Substitutions in a minibinder for a glycosyltransferase domain

A protein surface that mixes charged, polar and greasy groups poses a chemical problem: a binder must cover the greasy parts while replacing the hydrogen bonds that polar groups lose when water leaves. Here the surface belongs to a bacterial glycosyltransferase subfamily 4-like N-terminal domain-containing protein, and the partner is a 66-residue minibinder.

Target sequence: MTRMKIILATPLYPPDIAQPAAYIKELARRLSHSHTVTVIAYARAPEEVSGVTILTISKRKPILFRLFLYTKMLWHAVKTTDVLLTENGASVALPAIIVSLFLRKPLVLHLGDMPAHTRDRHRFVYKIIEQWVCRRAHTIITDMPHDKPEILPFTAVDTAKTARYEASWNAHLALLNSAFQRYATPH

Starting binder: HPLPRRVIIPPYDREVGIDPENSRTFPFNDPDLFFRFALFLRRYRERYRRARDPDRIFREFLRSLR

Computed backbone of the complex, before any changes:
């Protein structure tokens, strides 16, 4: 398996407790064993992950200004990356569309539920952006089954559940790594 | 050398969140078909919320096209 540079673009990252945040942190941790991983998020005090670079834009800034700063930071990071993975949130999907299009980099979309978009009066704008990122993505990873729990359900010492959890993550990583290896540069 | 676009349905387990036997990758050479399948899953995901057979989901998608 070829070691790659991977950018993870997410609107949410721990200590935010929404499911996309916990997923991205765990994904970054596991991918970092085989790849160079950078997370770019909107956060103030991001939880650290050993071996993962975490870059942030403050949520306190006005929305258009933080969108501009995020796009600029993403552009700089993606110039040297092999693949960009973005969450479905408009605040990162729109920068990801722009950057991947102009820099001609592979775009992987995690198509998850973004509850904040559904309650906003601008929900039609967010829907248009979602459709656009779906059209631009080279690979889409769906978040098939559930409204995401706010907290990971796994806290028990049950060894059978732990083994299934680890096996499930390993299968997920194998699918993702297979998708990412398609975009490995021969260079 | 554009590669086929892919939709990945990740593993799912209600108790632990991920089950390796429920995962599936669907390759697409047609970008419009790729996009429509992604939207199909998005629009009907409540219907498929419990780790249903991904191949059955795909067959339902194909039937929805005509």
């Amino acid at each position: 398996m070829t070691r790659m540079k991977i950018i993870l673009a997410t609107p949410l990252y721990p200590p935010d407790i929404a499911q996309p945040a916990a997923y991205i942190k765990e994904l970054a941790r596991r991918l970092s064993h085989s790849h160079t991983v950078t997370v770019i998020a909107y956060a103030r005090a991001p939880e650290e992950v050993s071996g993962v670079t975490i870059l942030t834009i403050s949520k306190r800034k006005p929305i258009l200004f933080r969108l501009f700063l995020y796009t600029k930071m993403l552009w700089h990071a993606v110039k040297t990356t092999d693949v960009l993975l973005t969450e479905n949130g408009a605040s990162v999907a729109l920068p990801a569309i722009i950057v991947s299009l102009f820099l001609r980099k592979p775009l992987v979309l995690h198509l998850g539920d973004m509850p904040a978009h559904t309650r906003d009066r601008h929900r039609f704008v967010y829907k248009i952006i979602e459709q656009w990122v779906c059209r631009r993505a080279h690979t889409i990873i769906t978040d098939m089954p559930h409204d995401k729990p706010e907290i990971l359900p796994f806290t028990a010492v049950d060894t059978a559940k732990t083994a299934r959890y680890e096996a499930s993550w390993n299968a997920h990583l194998a699918l993702l790594n297979s998708a990412f290896q398609r975009y490995a540069t021969p260079h | 050398h554009p590669l086929p676009r892919r939709v990945i349905i990740p593993p799912y387990d209600r108790e632990v969140g991920i089950d390796p036997e429920n995962s599936r990758t669907f390759p697409f050479n047609d970008p419009d078909l790729f996009f429509r399948f992604a939207l199909f899953l998005r629009r009907y995901r409540e219907r498929y919320r419990r780790a249903r057979d991904p191949d059955r989901i795909f067959r339902e998608f194909l039937r929805s096209l005509r």

All structures and binding effects described here are computed, not measured. Substitutions are always in the binder, and each design is compared with the running best, initially the starting sequence, which has no reliable modelled position on the target.

Is binding gained or reduced with I8R/P10G/A38V?

Prediction: Reduced. These changes, in the binder's strand, a loop and the first helix, leave its placement unresolved, so contacts cannot explain the decline.

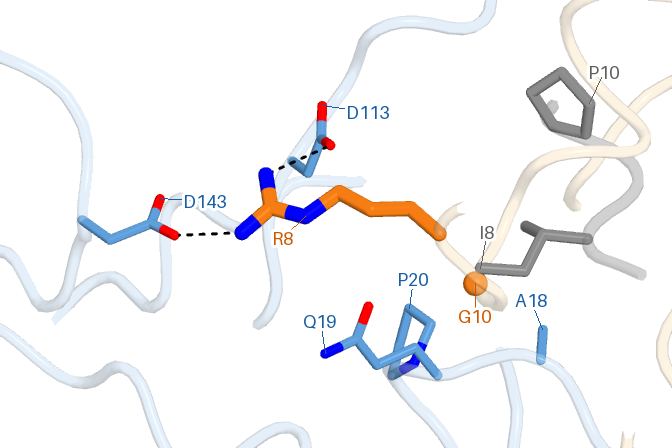
I8R and P10G near target Q19, D113 and D143, with old side chains gray, new ones orange and target residues blue. The close-ups each come from a single predicted structure, whose polar contacts are dashed; the discussion ignores those that don't recur across predictions.

If the running best acquires E15R, which way does binding move?

Prediction: Probably nowhere. The loop charge is reversed, but neither version docks convincingly, and the starting sequence stays.

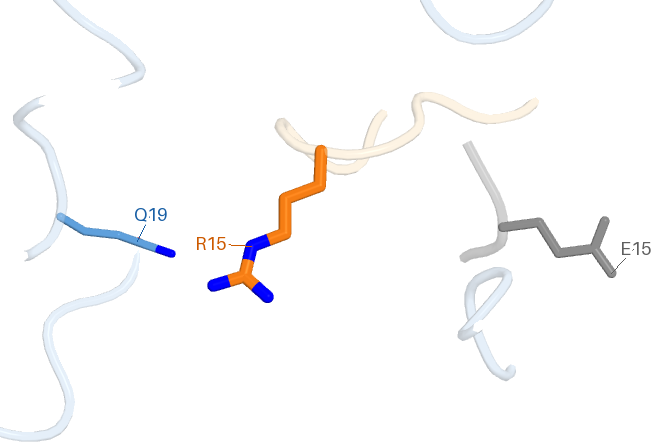
E15R with target Q19.

How does V7A/R14Y/L39K change affinity?

Prediction: It probably lowers it. A strand residue shrinks, a loop loses a charge and the first helix gains one. With docking still uncertain, the cause is unknown.

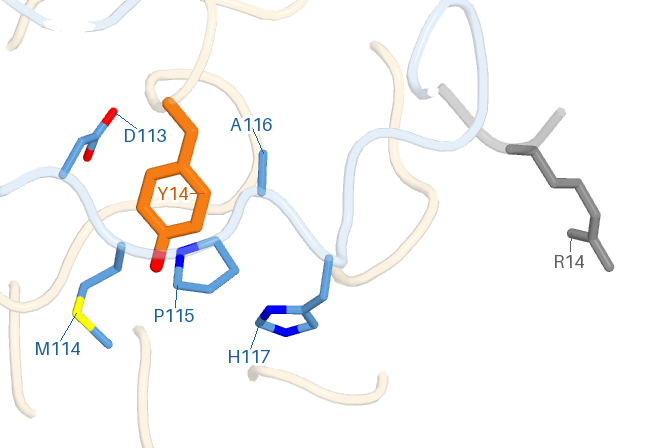
R14Y with target D113 through H117.

Does P11V/I18V/F35A strengthen or weaken binding?

Prediction: It strengthens it greatly, and a defined complex appears. In the first helix, A35 rests against target C134 and R135. In the loop, V18 meets target A171, while V11 makes no consistent contact. Replacing bulky phenylalanine may let the helix approach the target, but no substitution is tested alone. All three are carried forward.

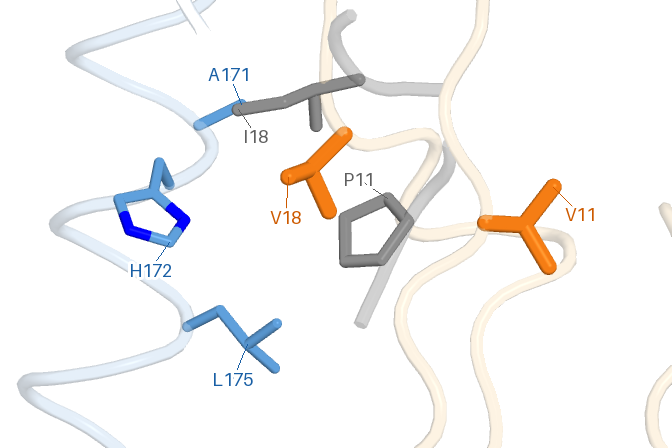
I18V and P11V with target A171, H172 and L175.

Suppose the running best takes on R52H: where does binding go?

Prediction: Most likely it stays flat. Neither residue at this loop position keeps contact with the target, which may explain the tolerance despite small contact changes elsewhere. R52 stays.

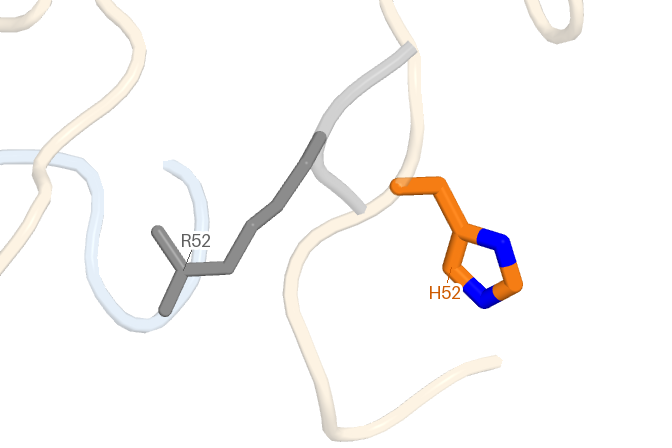
R52H, with no target residue near enough to draw.

What does I8P/E15D/R42M do to affinity?

Prediction: It probably lowers it sharply, and the defined complex is lost. Binder I8 lies against target T139, I141 and A179 and pairs its backbone with target I140 and T142; proline lacks the amide hydrogen such strand pairing uses. Methionine cannot replace helical R42's salt bridge to target E130. Loop residue E15 only grazes target R164. The first two losses are plausible causes, though neither is isolated.

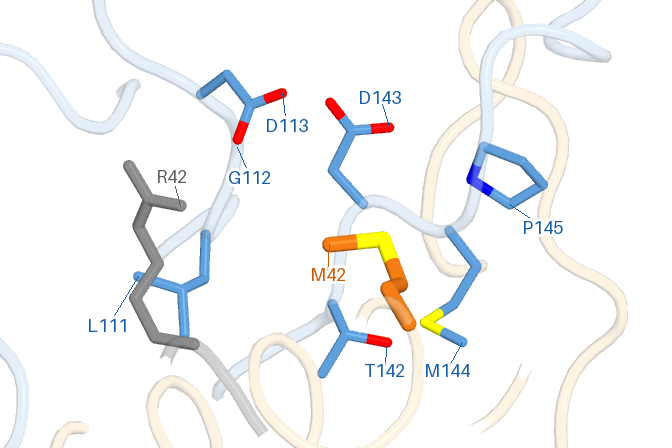
R42M with target L111, G112, D113 and T142 through P145.

Is binding gained or reduced with L3Q?

Prediction: Neither. This loop residue still lies against target R182 and adds a hydrogen bond to it. A bond in a probably exposed spot may be worth little more than one to water. L3 is kept.

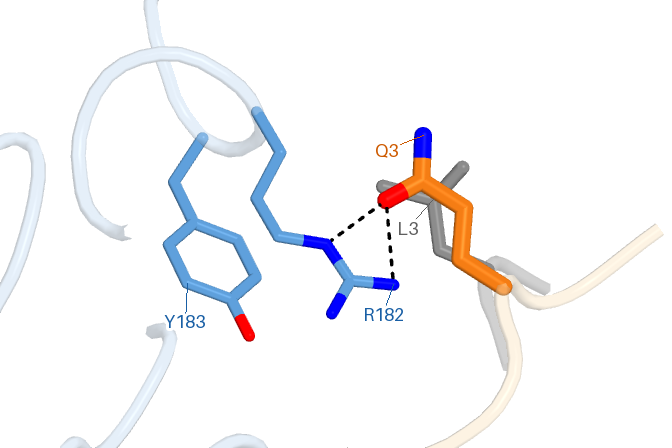
L3Q with target R182 and Y183.

Were the running best to acquire F34L, which direction would binding move?

Prediction: Far downward, most likely. From the first helix, F34 covers target A137 and I140, whereas leucine reaches only I140. Hydrogen bonds from binder R6 to target T139 and from binder I8 to target T142 also disappear. The broad ring seems to fill this nonpolar patch and steady the neighboring strand.

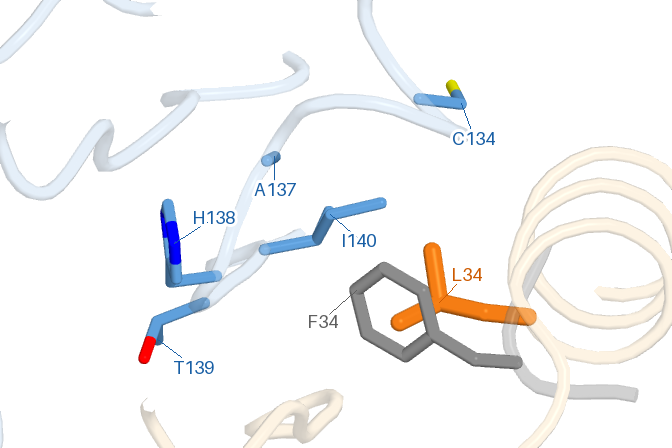
F34L with target C134 and A137 through I140.

How does V7E change affinity?

Prediction: It probably lowers it greatly, leaving no dependable docking. V7 only brushes target I140 and T142, so lost contact explains little. Valine favors strands, however, and glutamate may destabilize this one or place a charge in nonpolar surroundings.

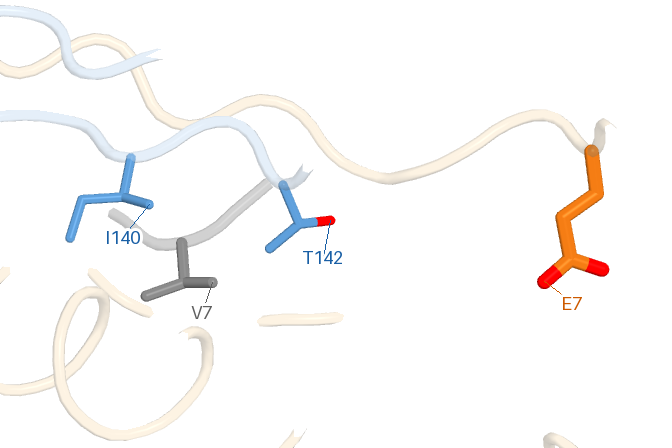
V7E with target I140 and T142.

Does binding rise or fall with R6F/I8G/L39F?

Prediction: It falls steeply, and the binder loses its defined position. Phenylalanine cannot make R6's side-chain hydrogen bond to target T139. Glycine removes I8's packing and loosens the strand. A ring at 39 may crowd target E130, Q131 and C134, where the helical leucine fits. Any of these could contribute.

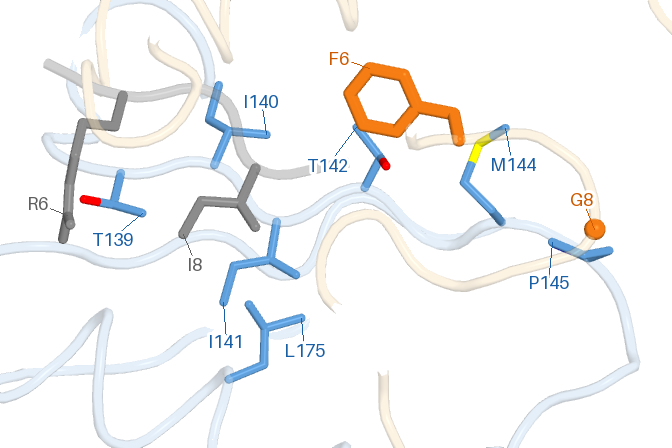
R6F and I8G with target T139 through T142 and L175.

If the running best acquires A38L, which way does binding move?

Prediction: Probably a long way down, with no reliable complex remaining. A38 in the first helix sits directly against target I140, and the space apparently suits a methyl group but cannot take leucine.

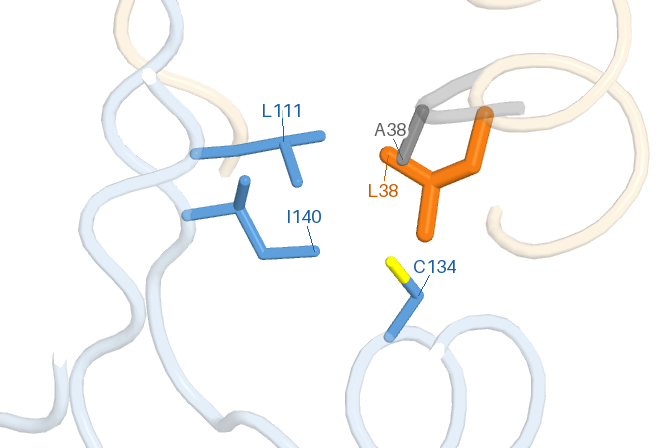
A38L with target L111, C134 and I140.

What effect does R6Q have on affinity?

Prediction: It probably raises it. Both strand residues pair their backbone with target H138 and I140 and hydrogen-bond to target T139. Arginine also bonds to the backbone of target A179, but puts its positive charge beside target R182. Glutamine gives up the A179 bond and bonds to R182 instead, plausibly turning repulsion into attraction. R6Q is carried forward.

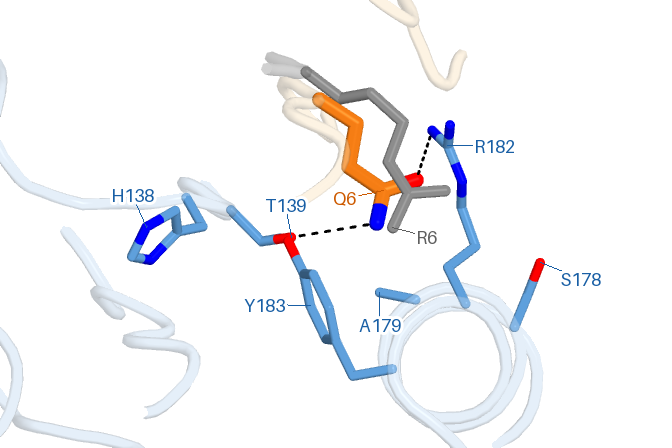
R6Q with target H138, T139, A179 and R182.

Is binding gained or reduced with R5S/P10Y/V16W?

Prediction: Much reduced. In the strand, serine largely gives up R5's packing on target H138. In the loop, Y10 keeps proline's contact with target I141 and adds D143, H172, L175 and hydrogen bonds, while W16 leans more fully on target R164. Meanwhile, binder R45 loses a salt bridge to target E130. The added contacts evidently do not compensate, and the responsible substitution is unclear.

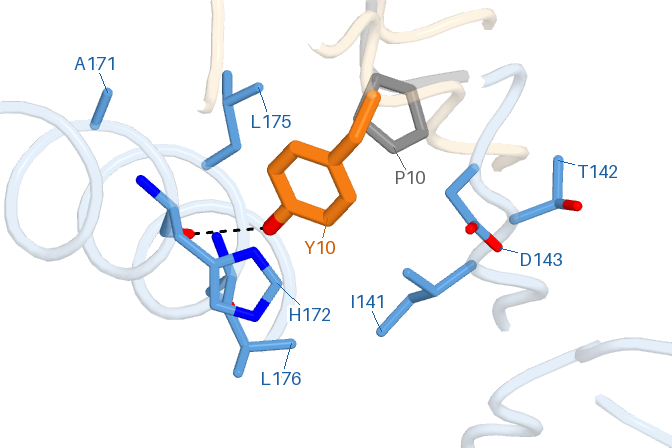
P10Y with target I141, D143, H172 and L175.

With L41A in the running best, where does binding go?

Prediction: Upward, most likely. Both residues at this helical position only skim target T142, but the binder shifts. Binder L3 moves from target P106 and H138 to R182, and binder P4 and R5 regain hydrogen bonds to target R182 and R135. Less bulk may let the binder settle better, an indirect effect. L41A is carried forward.

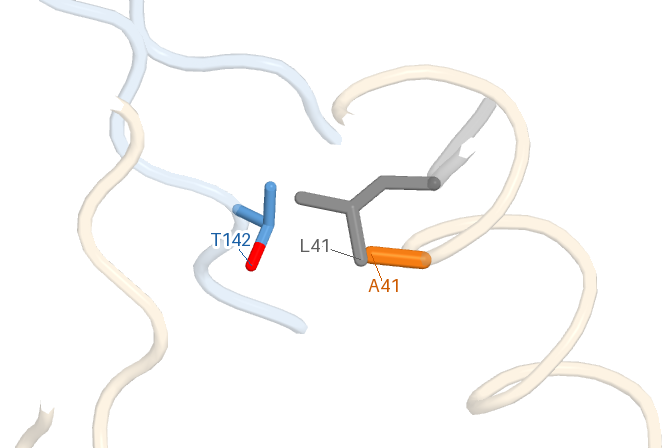
L41A with target T142.

How does E46Q change affinity?

Prediction: It probably leaves it unchanged. Helical E46 sits near the like charge of target D113, and glutamine replaces that pairing with a hydrogen bond. The contacts do not explain why this brings no benefit, and E46 remains.

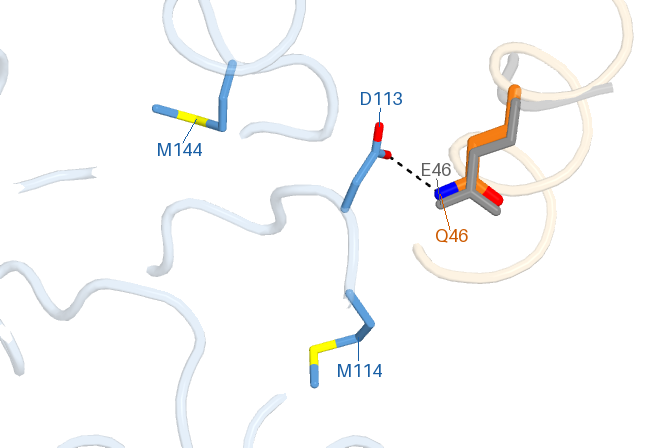
E46Q with target D113, M114 and M144.

Does F34P strengthen or weaken binding?

Prediction: It weakens it severely, and the docking becomes uncertain. In the running best, F34 spans target C134, A137, T139 and I140. Proline removes that cover and may also distort the helix. Together with F34L, this points to a need for the large ring.

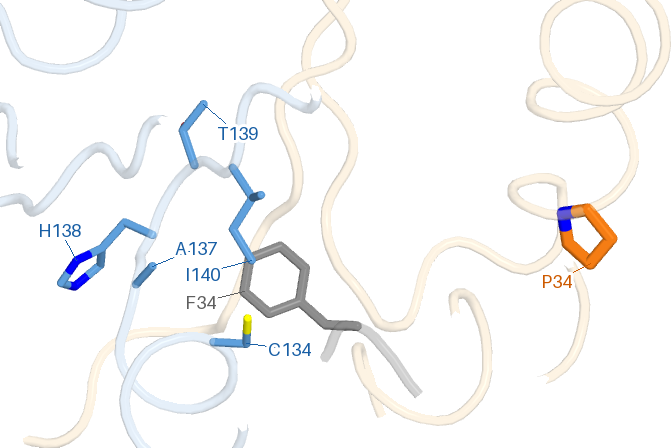
F34P with target C134 and A137 through I140.

Should the running best acquire R45Y, which direction would binding move?

Prediction: Probably neither up nor down. Helical R45 hydrogen-bonds to the backbone of target T142, whereas tyrosine rests against target M144. The two interactions may be of similar value. R45 stays.

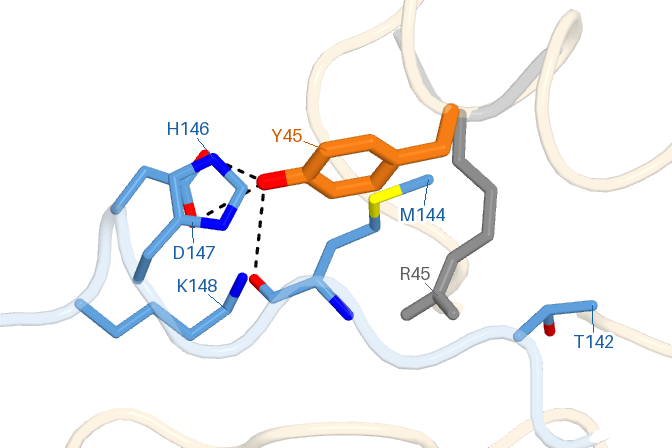
R45Y with target T142, M144 and H146.

What does V18G do to affinity?

Prediction: It probably leaves it about the same. V18 now only grazes target A171, H172 and L175, and glycine makes no lasting contact, while binder P10 and Y12 pick up contacts nearby. This loop side chain appears dispensable, though V18 is retained.

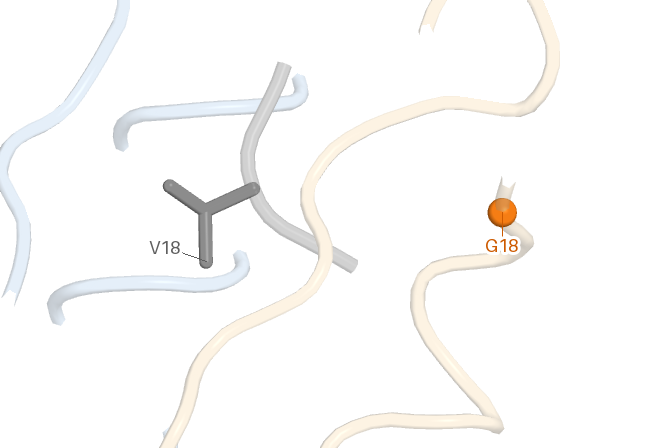
V18G, with no target residue near enough to draw.

The best design overall carries R6Q/P11V/I18V/F35A/L41A. It is predicted to bind far better than the start, with a confidently modelled interface.

Final binder: HPLPRQVIIPVYDREVGVDPENSRTFPFNDPDLFARFALFARRYRERYRRARDPDRIFREFLRSLR

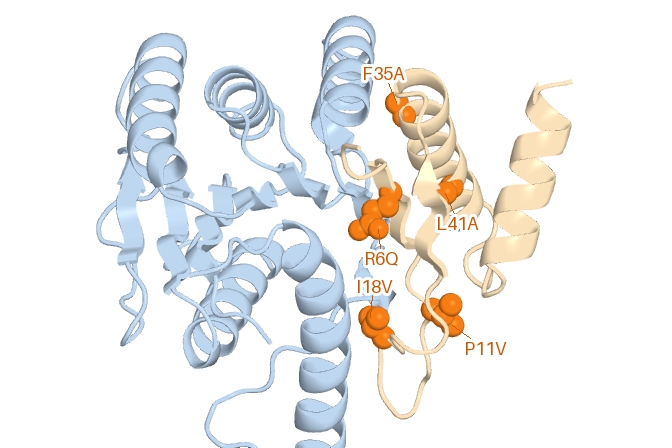
The final complex, with the target pale blue, the binder pale orange and side chains that differ from the start as orange spheres.

What does this target want from a binder?

The predictions favor a strand that pairs with target H138, I140 and T142, beside a helix that covers target C134, A137 and I140. On the binder strand, they favor neutral, hydrogen-bonding glutamine at 6, facing target T139 and R182, and valine over glutamate at 7. Isoleucine at 8 supplies packing and backbone bonds, although it is changed only in combination.

On the binder helix, they favor aromatic F34 with small alanines at 38 and 41. A35 and L39 also pack against the target, and D32 and R42 form salt bridges with target R135 and E130, but their individual contributions are untested. The substitutions tried singly at binder positions 3, 18, 45, 46 and 52 make little predicted difference.

The models argue against shrinking F34, putting leucine at 38, placing glutamate at 7 or keeping a positive charge at 6 beside target R182. Proline or glycine in the pairing strand is also suspect, and extra contacts alone do not assure stronger predicted binding.